Q: The target is a methylene-tetrahydrofolate reductase C-terminal domain-containing protein: MAHEHFTCPFSHLILSGRCGCQFGAKDCVAEKEFGSCLNHNASDACQAVYYHLRDNSDFVLKTHHVNNLSVGQQSKIKMGGLLALQELMGVDNGDKIDDIKTLVTKIHINYLDLSRIPFSKLMPRIAKFKFRKKP

The starting antibody Fv is: VH: QVQLVQSGAEVKKPGASVKVSCKAFGYTSTFYYMHWVRQAPGQGLEWVGWINFPSGKTRYAQKFQGRVTMTRDTSISTAYMELSRLRSDDTAVYYCAREYLGLGKGMDSWGQGTMVTVSS VL: DIQMTQSPSSVSASVGDRVTIACQASQYINNYLNWYQQRPGKAPQLLIYAASNLRSGVPSRFSGSGSGTDFTLTINSLQPEDFATYYCQQSDSSSYTFGGGTKLEIK

Structure prediction before any mutation:
Amino acid sequence: MAHEHFTCPFSHLILSGRCGCQFGAKDCVAEKEFGSCLNHNASDACQAVYYHLRDNSDFVLKTHHVNNLSVGQQSKIKMGGLLALQELMGVDNGDKIDDIKTLVTKIHINYLDLSRIPFSKLMPRIAKFKFRKKP
Amino acid sequence: QVQLVQSGAEVKKPGASVKVSCKAFGYTSTFYYMHWVRQAPGQGLEWVGWINFPSGKTRYAQKFQGRVTMTRDTSISTAYMELSRLRSDDTAVYYCAREYLGLGKGMDSWGQGTMVTVSS
Amino acid sequence: DIQMTQSPSSVSASVGDRVTIACQASQYINNYLNWYQQRPGKAPQLLIYAASNLRSGVPSRFSGSGSGTDFTLTINSLQPEDFATYYCQQSDSSSYTFGGGTKLEIK
């Protein structure tokens, strides 16, 4: 089925299997694989959440540079951020995110304006996040 | 609780442009698409396009590519649609309609409509 | 550009009747199909989203079904206030499209 592919801001987490998503897919551009999204509204909803995590993370990560995040810093913002948001929503699933779309939907339901998210409560999880040795 | 209020009716000549505004009142989130949908007299609904209100990203129906521009001003909770090179078959009521990001619940709030008349 | 075909284009029915309106997509759209009601002189209002979910406040006599390419709106026990035009609309593509509409006239 030829389907439109949209940006997944958590591309590497989808591609690596670290997170699941009901709209998650793989796309290939110039022989390079990317995690992608099959739903345009969900893609834009996820990007809104990522933008707010990224914007607030300059405080946590002590970065004053807008463009050059290390792999470790990216992992903290993306995976650390999603895990912190999952905990904020009261979901006890350890270090697993089964469906990013479901989590993002809960965030948008509870915080119609994302600026209301208490990012100070997310900071400890984001700042301290590190991947375990992967399978 | 959200109310969408559109600018008033417009009468234009062929070849002119029109810019319609849509302001959100009340308690509002900024995380939505604002759609524009038109309806010619006695006709059905026709989707013109959307603007992602927070990002400013747009998508237009192919029929309107090159003639429509959608913008927004986040500081006053207002979206705009400008249609250029007007012709008589652009005569229609133009609605704005909101679709929340992440909820999958369709266009759940509509403006009152703006009549645009293009007379030769 | 996904084409949405509604049928019938108009229907006359009596209060208490059951009416079914069909909507067909030109390609597979999963369940990304919404239904709107437009009463004369008014803006459209969302009735049903994601093929089968009633919007809050919509009477239970309305129901939607279908997936893929074929969808239906059913109104059980028609009421006088159901006189309106009904539109389906797909949101599977980032370029949205409406069906041509079905005008429901109450005898």

How does it sit?

A: Its loops gather around target His40, Asn41 and Asp44, with the heavy chain also reaching toward target Leu112. Numbering is sequential along each chain; antibody residues are marked heavy or light, and unmarked ones are the target's. All structures and outcomes here are computed predictions, plausible but unverified by measurement.

Q: What does heavy p.Lys57Leu do to a position that forms a salt bridge with Asp44?

A: The mutant ranks far lower than the start. Leucine only grazes Thr7, the pose shifts, and heavy Phe31 and Tyr33 lose contacts. A hydrophobic group may suit this polar spot poorly.

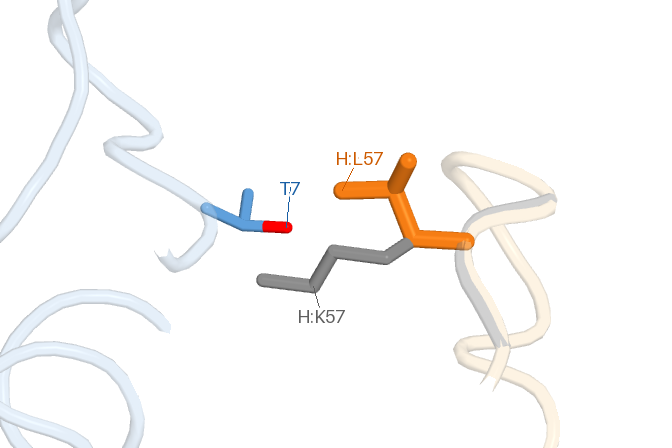
Heavy p.Lys57Leu near Thr7, with the old binder laid onto the new pose, the old side chain gray, the new orange and target residues blue. Only one of the repeated predictions is pictured each time, with dashes for its possible hydrogen bonds; the text goes by what most predictions agree on, which may be fewer bonds.

Q: What about heavy p.Glu99Asp with light p.Asp92Glu? The original glutamate hydrogen-bonds to Asn41, and the aspartate brushes His3 and His40.

A: Predicted affinity decreases. Light Glu92 bonds to His3, but heavy Asp99 hardly reaches Asn41. The shorter heavy side chain may be responsible, though neither substitution is isolated.

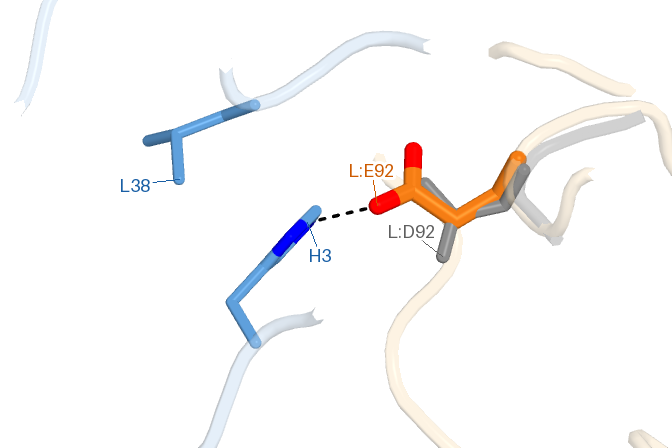
Light p.Asp92Glu with target His3 and Leu38.

Q: And heavy p.Tyr33Thr with light p.Tyr32Leu? The heavy tyrosine bonds to His40 and Asp44 and lies against Asn41; the light one touches Phe23.

A: The modelled interaction gets much weaker. Light Leu32 keeps Phe23, but heavy Thr33 loses its hold. Heavy Glu99 and Leu101 also lose contacts, although heavy Trp50 meets His40. Removing the central ring probably contributes.

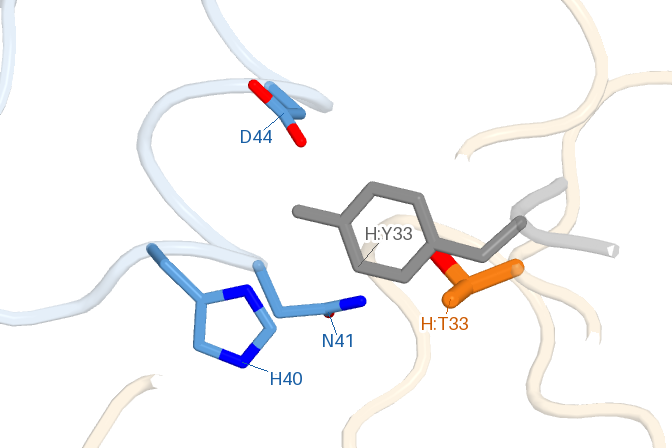
Heavy p.Tyr33Thr with target His40, Asn41 and Asp44.

Q: How does heavy p.Lys57Asn fare, at the salt bridge to Asp44?

A: It is predicted to be neutral. Asparagine makes no lasting contact, so the bridge seems dispensable, and leucine's penalty probably reflects more than lost charge.

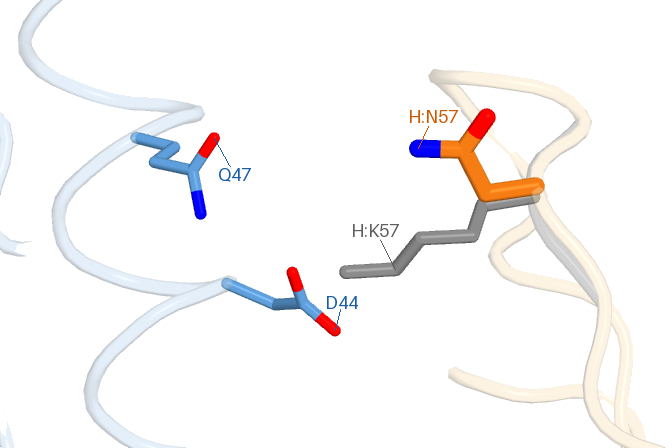
Heavy p.Lys57Asn with target Asp44 and Gln47.

Q: Light Tyr96 rests against His40 and hydrogen-bonds to it. What does p.Tyr96Pro do?

A: Predicted affinity decreases sharply. Both contacts vanish, as does the backbone bond from light Ser91 to His40. Proline lacks the aromatic ring and hydroxyl, and may also distort the loop.

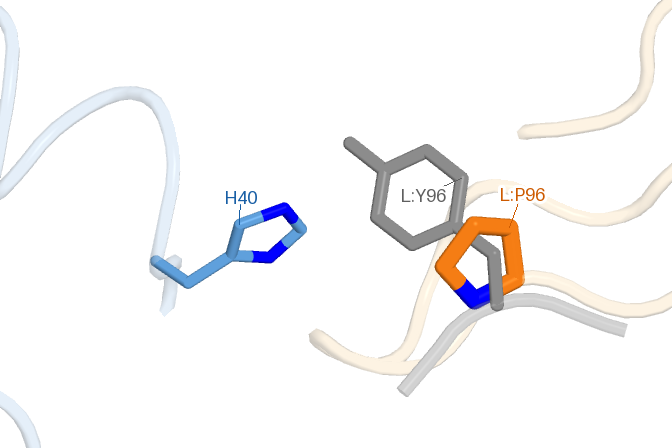
Light p.Tyr96Pro with target His40.

Q: What of heavy p.Phe31Tyr, where the ring touches Ala48 and Leu114?

A: It ranks higher and becomes the running best. Tyrosine keeps both contacts and adds His108 and Asp113. Its hydroxyl probably suits the polar rim of this hydrophobic patch.

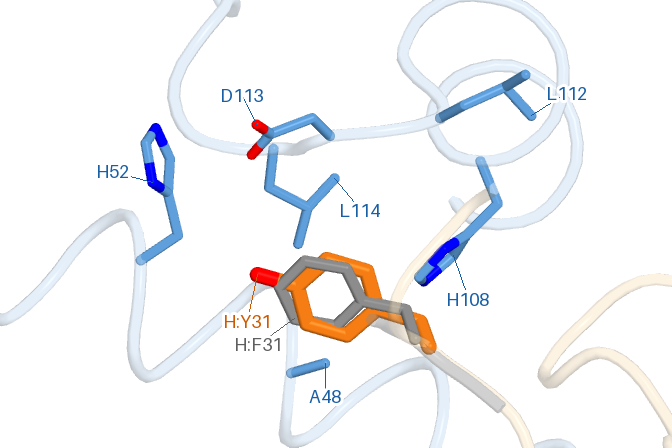
Heavy p.Phe31Tyr with target Ala48, His108, Asp113 and Leu114.

Q: On that background, how does light p.Tyr32Phe do, against Phe23?

A: The modelled interaction gets stronger, and the substitution is carried forward. Phenylalanine touches Asn39 as well as Phe23, perhaps because the ring settles more closely without a hydroxyl.

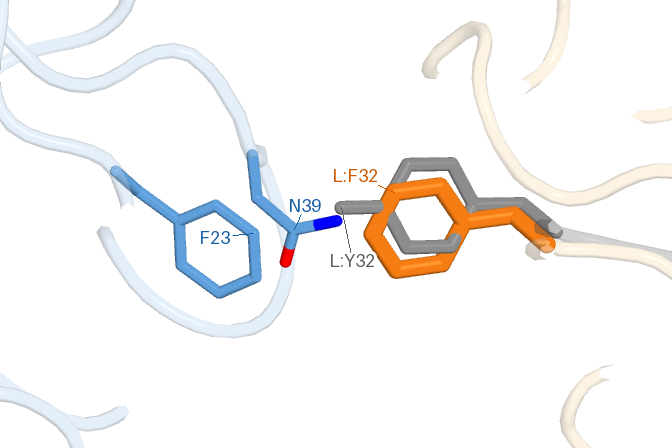
Light p.Tyr32Phe with target Phe23 and Asn39.

Q: Suppose heavy p.Tyr31Phe reverts the residue touching Ala48, His108, Asp113 and Leu114?

A: That ranks lower than the running best. Only the Ala48 and Leu114 contacts survive, supporting a role for the hydroxyl, so tyrosine stays.

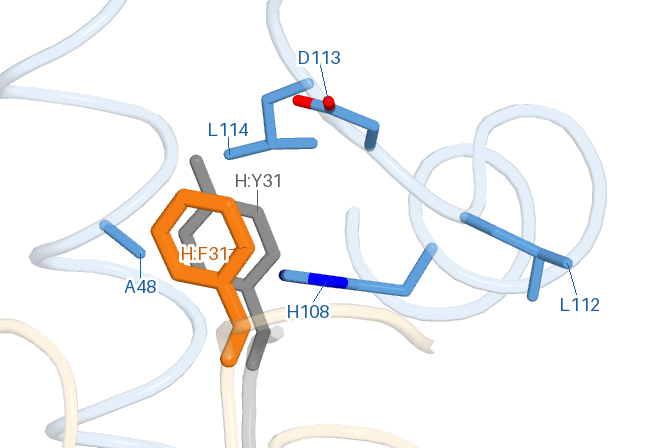
Heavy p.Tyr31Phe with target Ala48, His108, Asp113 and Leu114.

Q: What about heavy p.Tyr33Trp with light p.Ser93Gly? Here the tyrosine bonds to Asp44 and the His40 backbone, and the serine to Glu4.

A: The mutant ranks far lower. It cannot be placed reliably on the target, so its contacts are unknown. Tryptophan may crowd the site, or glycine may loosen its loop.

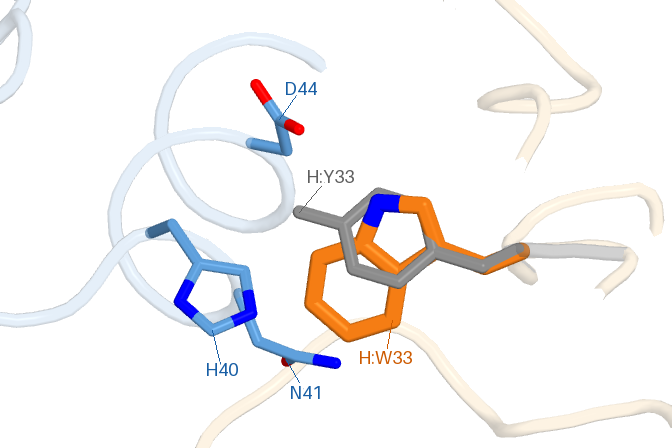
Heavy p.Tyr33Trp laid onto the earlier pose, with target His40, Asn41 and Asp44.

Q: And heavy p.Thr30Ile with heavy p.Gly104Asp? The threonine skims Leu112, and the glycine has no stable partner.

A: Predicted affinity increases, making this the running best. Heavy Ile30 touches Asp113 and bonds backbone to backbone with Leu112, while heavy Asp104 forms a salt bridge with Lys101. Heavy Tyr31 gains contact with Leu112 and a bond to the Leu114 backbone, though heavy Ser29 loses its bond to Leu112. Closer loop packing, charge pairing or both could explain the gain.

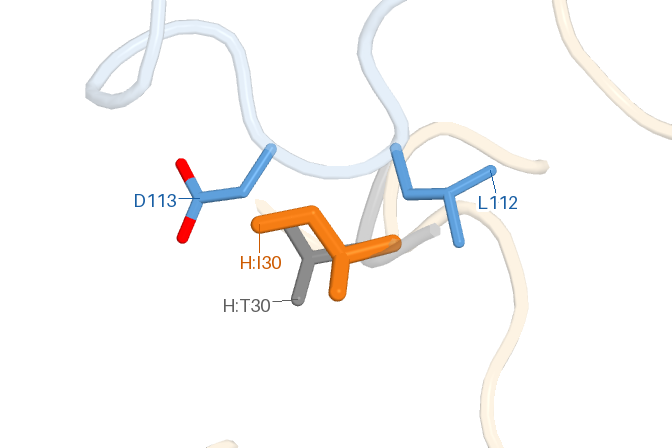
Heavy p.Thr30Ile with target Leu112 and Asp113.

Q: What happens when heavy p.Glu99Tyr replaces the glutamate bonded to Asn41?

A: It is predicted to be deleterious. Tyrosine scarcely meets Asn41, heavy Ile30 loses its contacts, and heavy Tyr33 loses a bond to His40. Together with the aspartate mutant, this suggests that glutamate has the reach and shape to bond here.

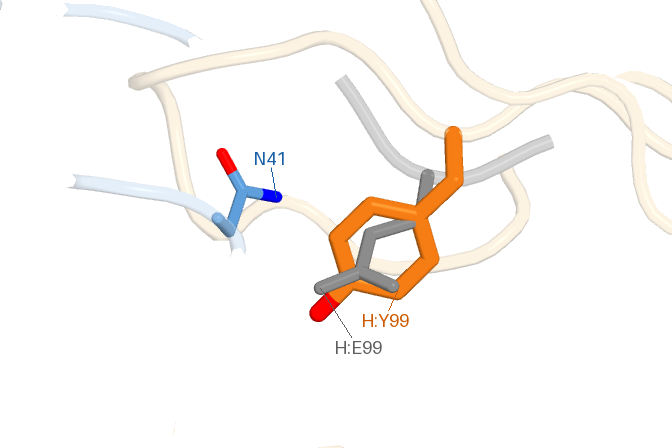
Heavy p.Glu99Tyr with target Asn41.

Q: Heavy Tyr100 bonds to Asn41 through its backbone. How does p.Tyr100Leu compare?

A: It ranks about the same and is not kept. The bond persists, presumably because it needs no particular side chain, and light Ser94 adds a backbone bond to Glu4.

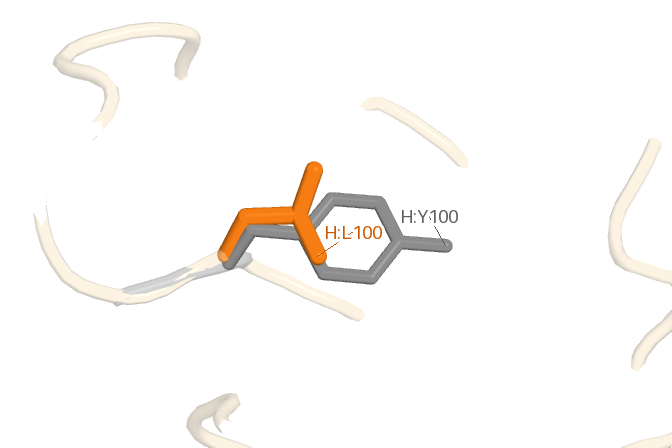
Heavy p.Tyr100Leu, with no target residue close enough to draw.

Q: And heavy p.Thr28Val, where threonine lightly touches Leu112?

A: Predicted affinity is essentially unchanged. The similarly sized valine makes the same glancing contact, so the hydroxyl appears unimportant.

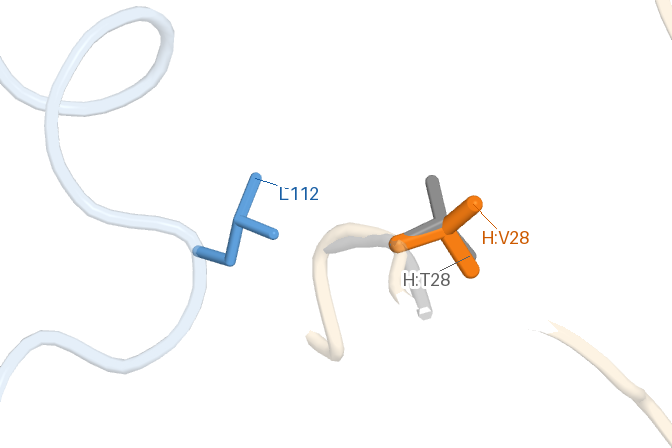
Heavy p.Thr28Val with target Leu112.

Q: What if heavy p.Lys57Ser and heavy p.Tyr100Ser come together, at the Asp44 bridge and the Asn41 backbone bond?

A: The pair is predicted to be neutral. The bridge goes, along with a bond from heavy Tyr33 to His40; heavy Ser100 keeps its backbone bond, and light Ser94 gains one to Glu4. Both positions seem to tolerate a small polar residue.

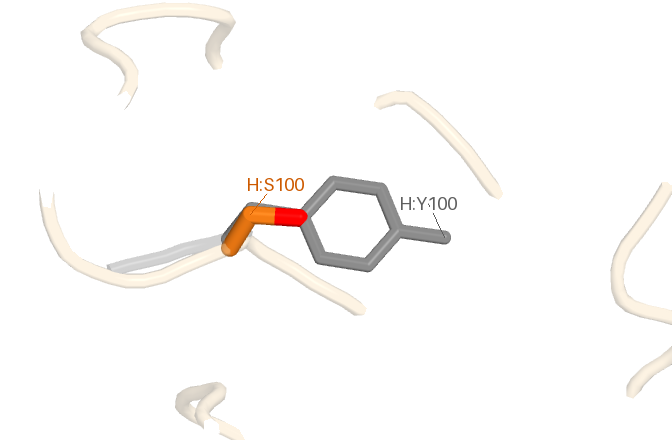
Heavy p.Tyr100Ser, with no target residue within drawing range.

Q: How about heavy p.Gly102Ala with light p.Ser94Gly? The glycine backbone bonds to Asn41, Lys101 and Thr105; the serine bonds to Glu4 and touches Phe6 and His40.

A: The modelled interaction holds about level. Heavy Ala102 keeps those bonds and touches His108, while light Gly94 has only a backbone bond to Glu4. Gain and loss may cancel, or both may be minor.

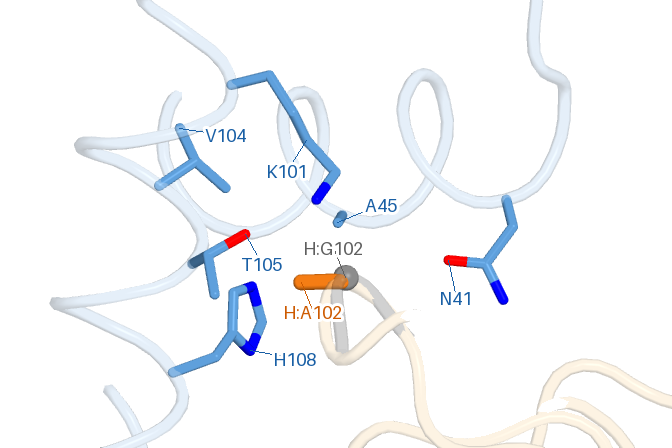
Heavy p.Gly102Ala with target Asn41, Lys101, Thr105 and His108.

Q: What about heavy p.Tyr100Ala, at the Asn41 backbone bond, with light p.Tyr28Phe, where tyrosine has no regular contact?

A: The ranking hardly moves. Alanine preserves the bond and light Phe28 stays unengaged, again suggesting that heavy position 100 works through its backbone.

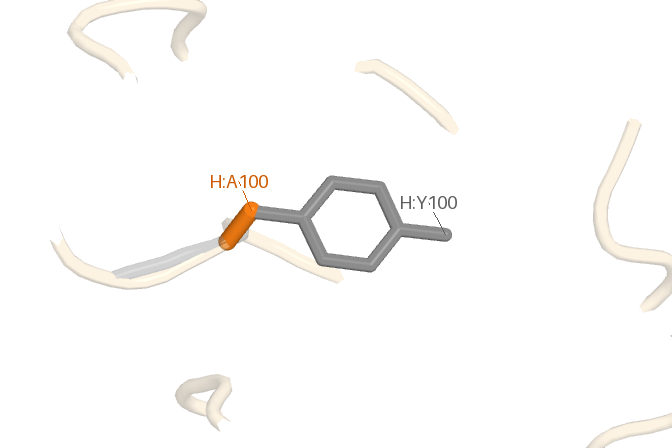
Heavy p.Tyr100Ala, with no target residue near enough to show.

Q: And light p.Tyr28Val, at that same unengaged tyrosine?

A: It too is predicted to be neutral. Valine finds no steady partner, so the position probably lies outside the interface.

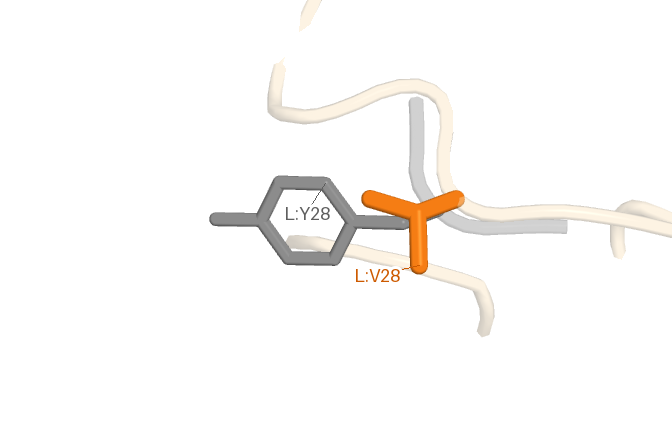
Light p.Tyr28Val, with no target residue close enough to draw.

Q: Which design ranks highest overall?

A: The one carrying heavy p.Thr30Ile, p.Phe31Tyr and p.Gly104Asp with light p.Tyr32Phe, and none of the neutral substitutions. It ranks far higher than the start, with a confidently predicted interface: VH: QVQLVQSGAEVKKPGASVKVSCKAFGYTSIYYYMHWVRQAPGQGLEWVGWINFPSGKTRYAQKFQGRVTMTRDTSISTAYMELSRLRSDDTAVYYCAREYLGLDKGMDSWGQGTMVTVSS VL: DIQMTQSPSSVSASVGDRVTIACQASQYINNFLNWYQQRPGKAPQLLIYAASNLRSGVPSRFSGSGSGTDFTLTINSLQPEDFATYYCQQSDSSSYTFGGGTKLEIK

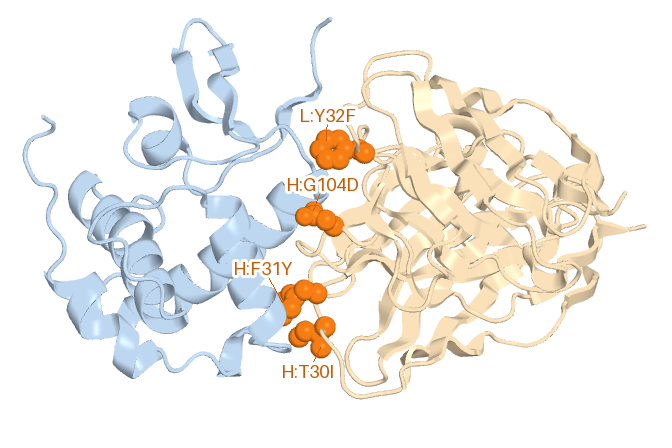
The whole complex, with the target pale blue, the binder pale orange and side chains that differ from the start as orange spheres.

Q: What does this target want from a binder?

A: The predictions favor a core that combines ring packing with hydrogen bonds: heavy Tyr33 on His40 and Asp44, light Tyr96 on His40, and heavy Glu99 reaching Asn41. Around it, they prefer tyrosine at heavy 31 and phenylalanine at light 32. Heavy Ile30 by Leu112 and heavy Asp104 opposite Lys101 are favored as a pair.

Heavy 28, heavy 100 and light 28 tolerate the alternatives tried, and heavy 57 accepts polar residues. The predictions argue against leucine at heavy 57, proline at light 96 and tyrosine at heavy 99. Shortening heavy Glu99 or resizing heavy Tyr33 also looks unfavorable, though that evidence comes only from paired substitutions.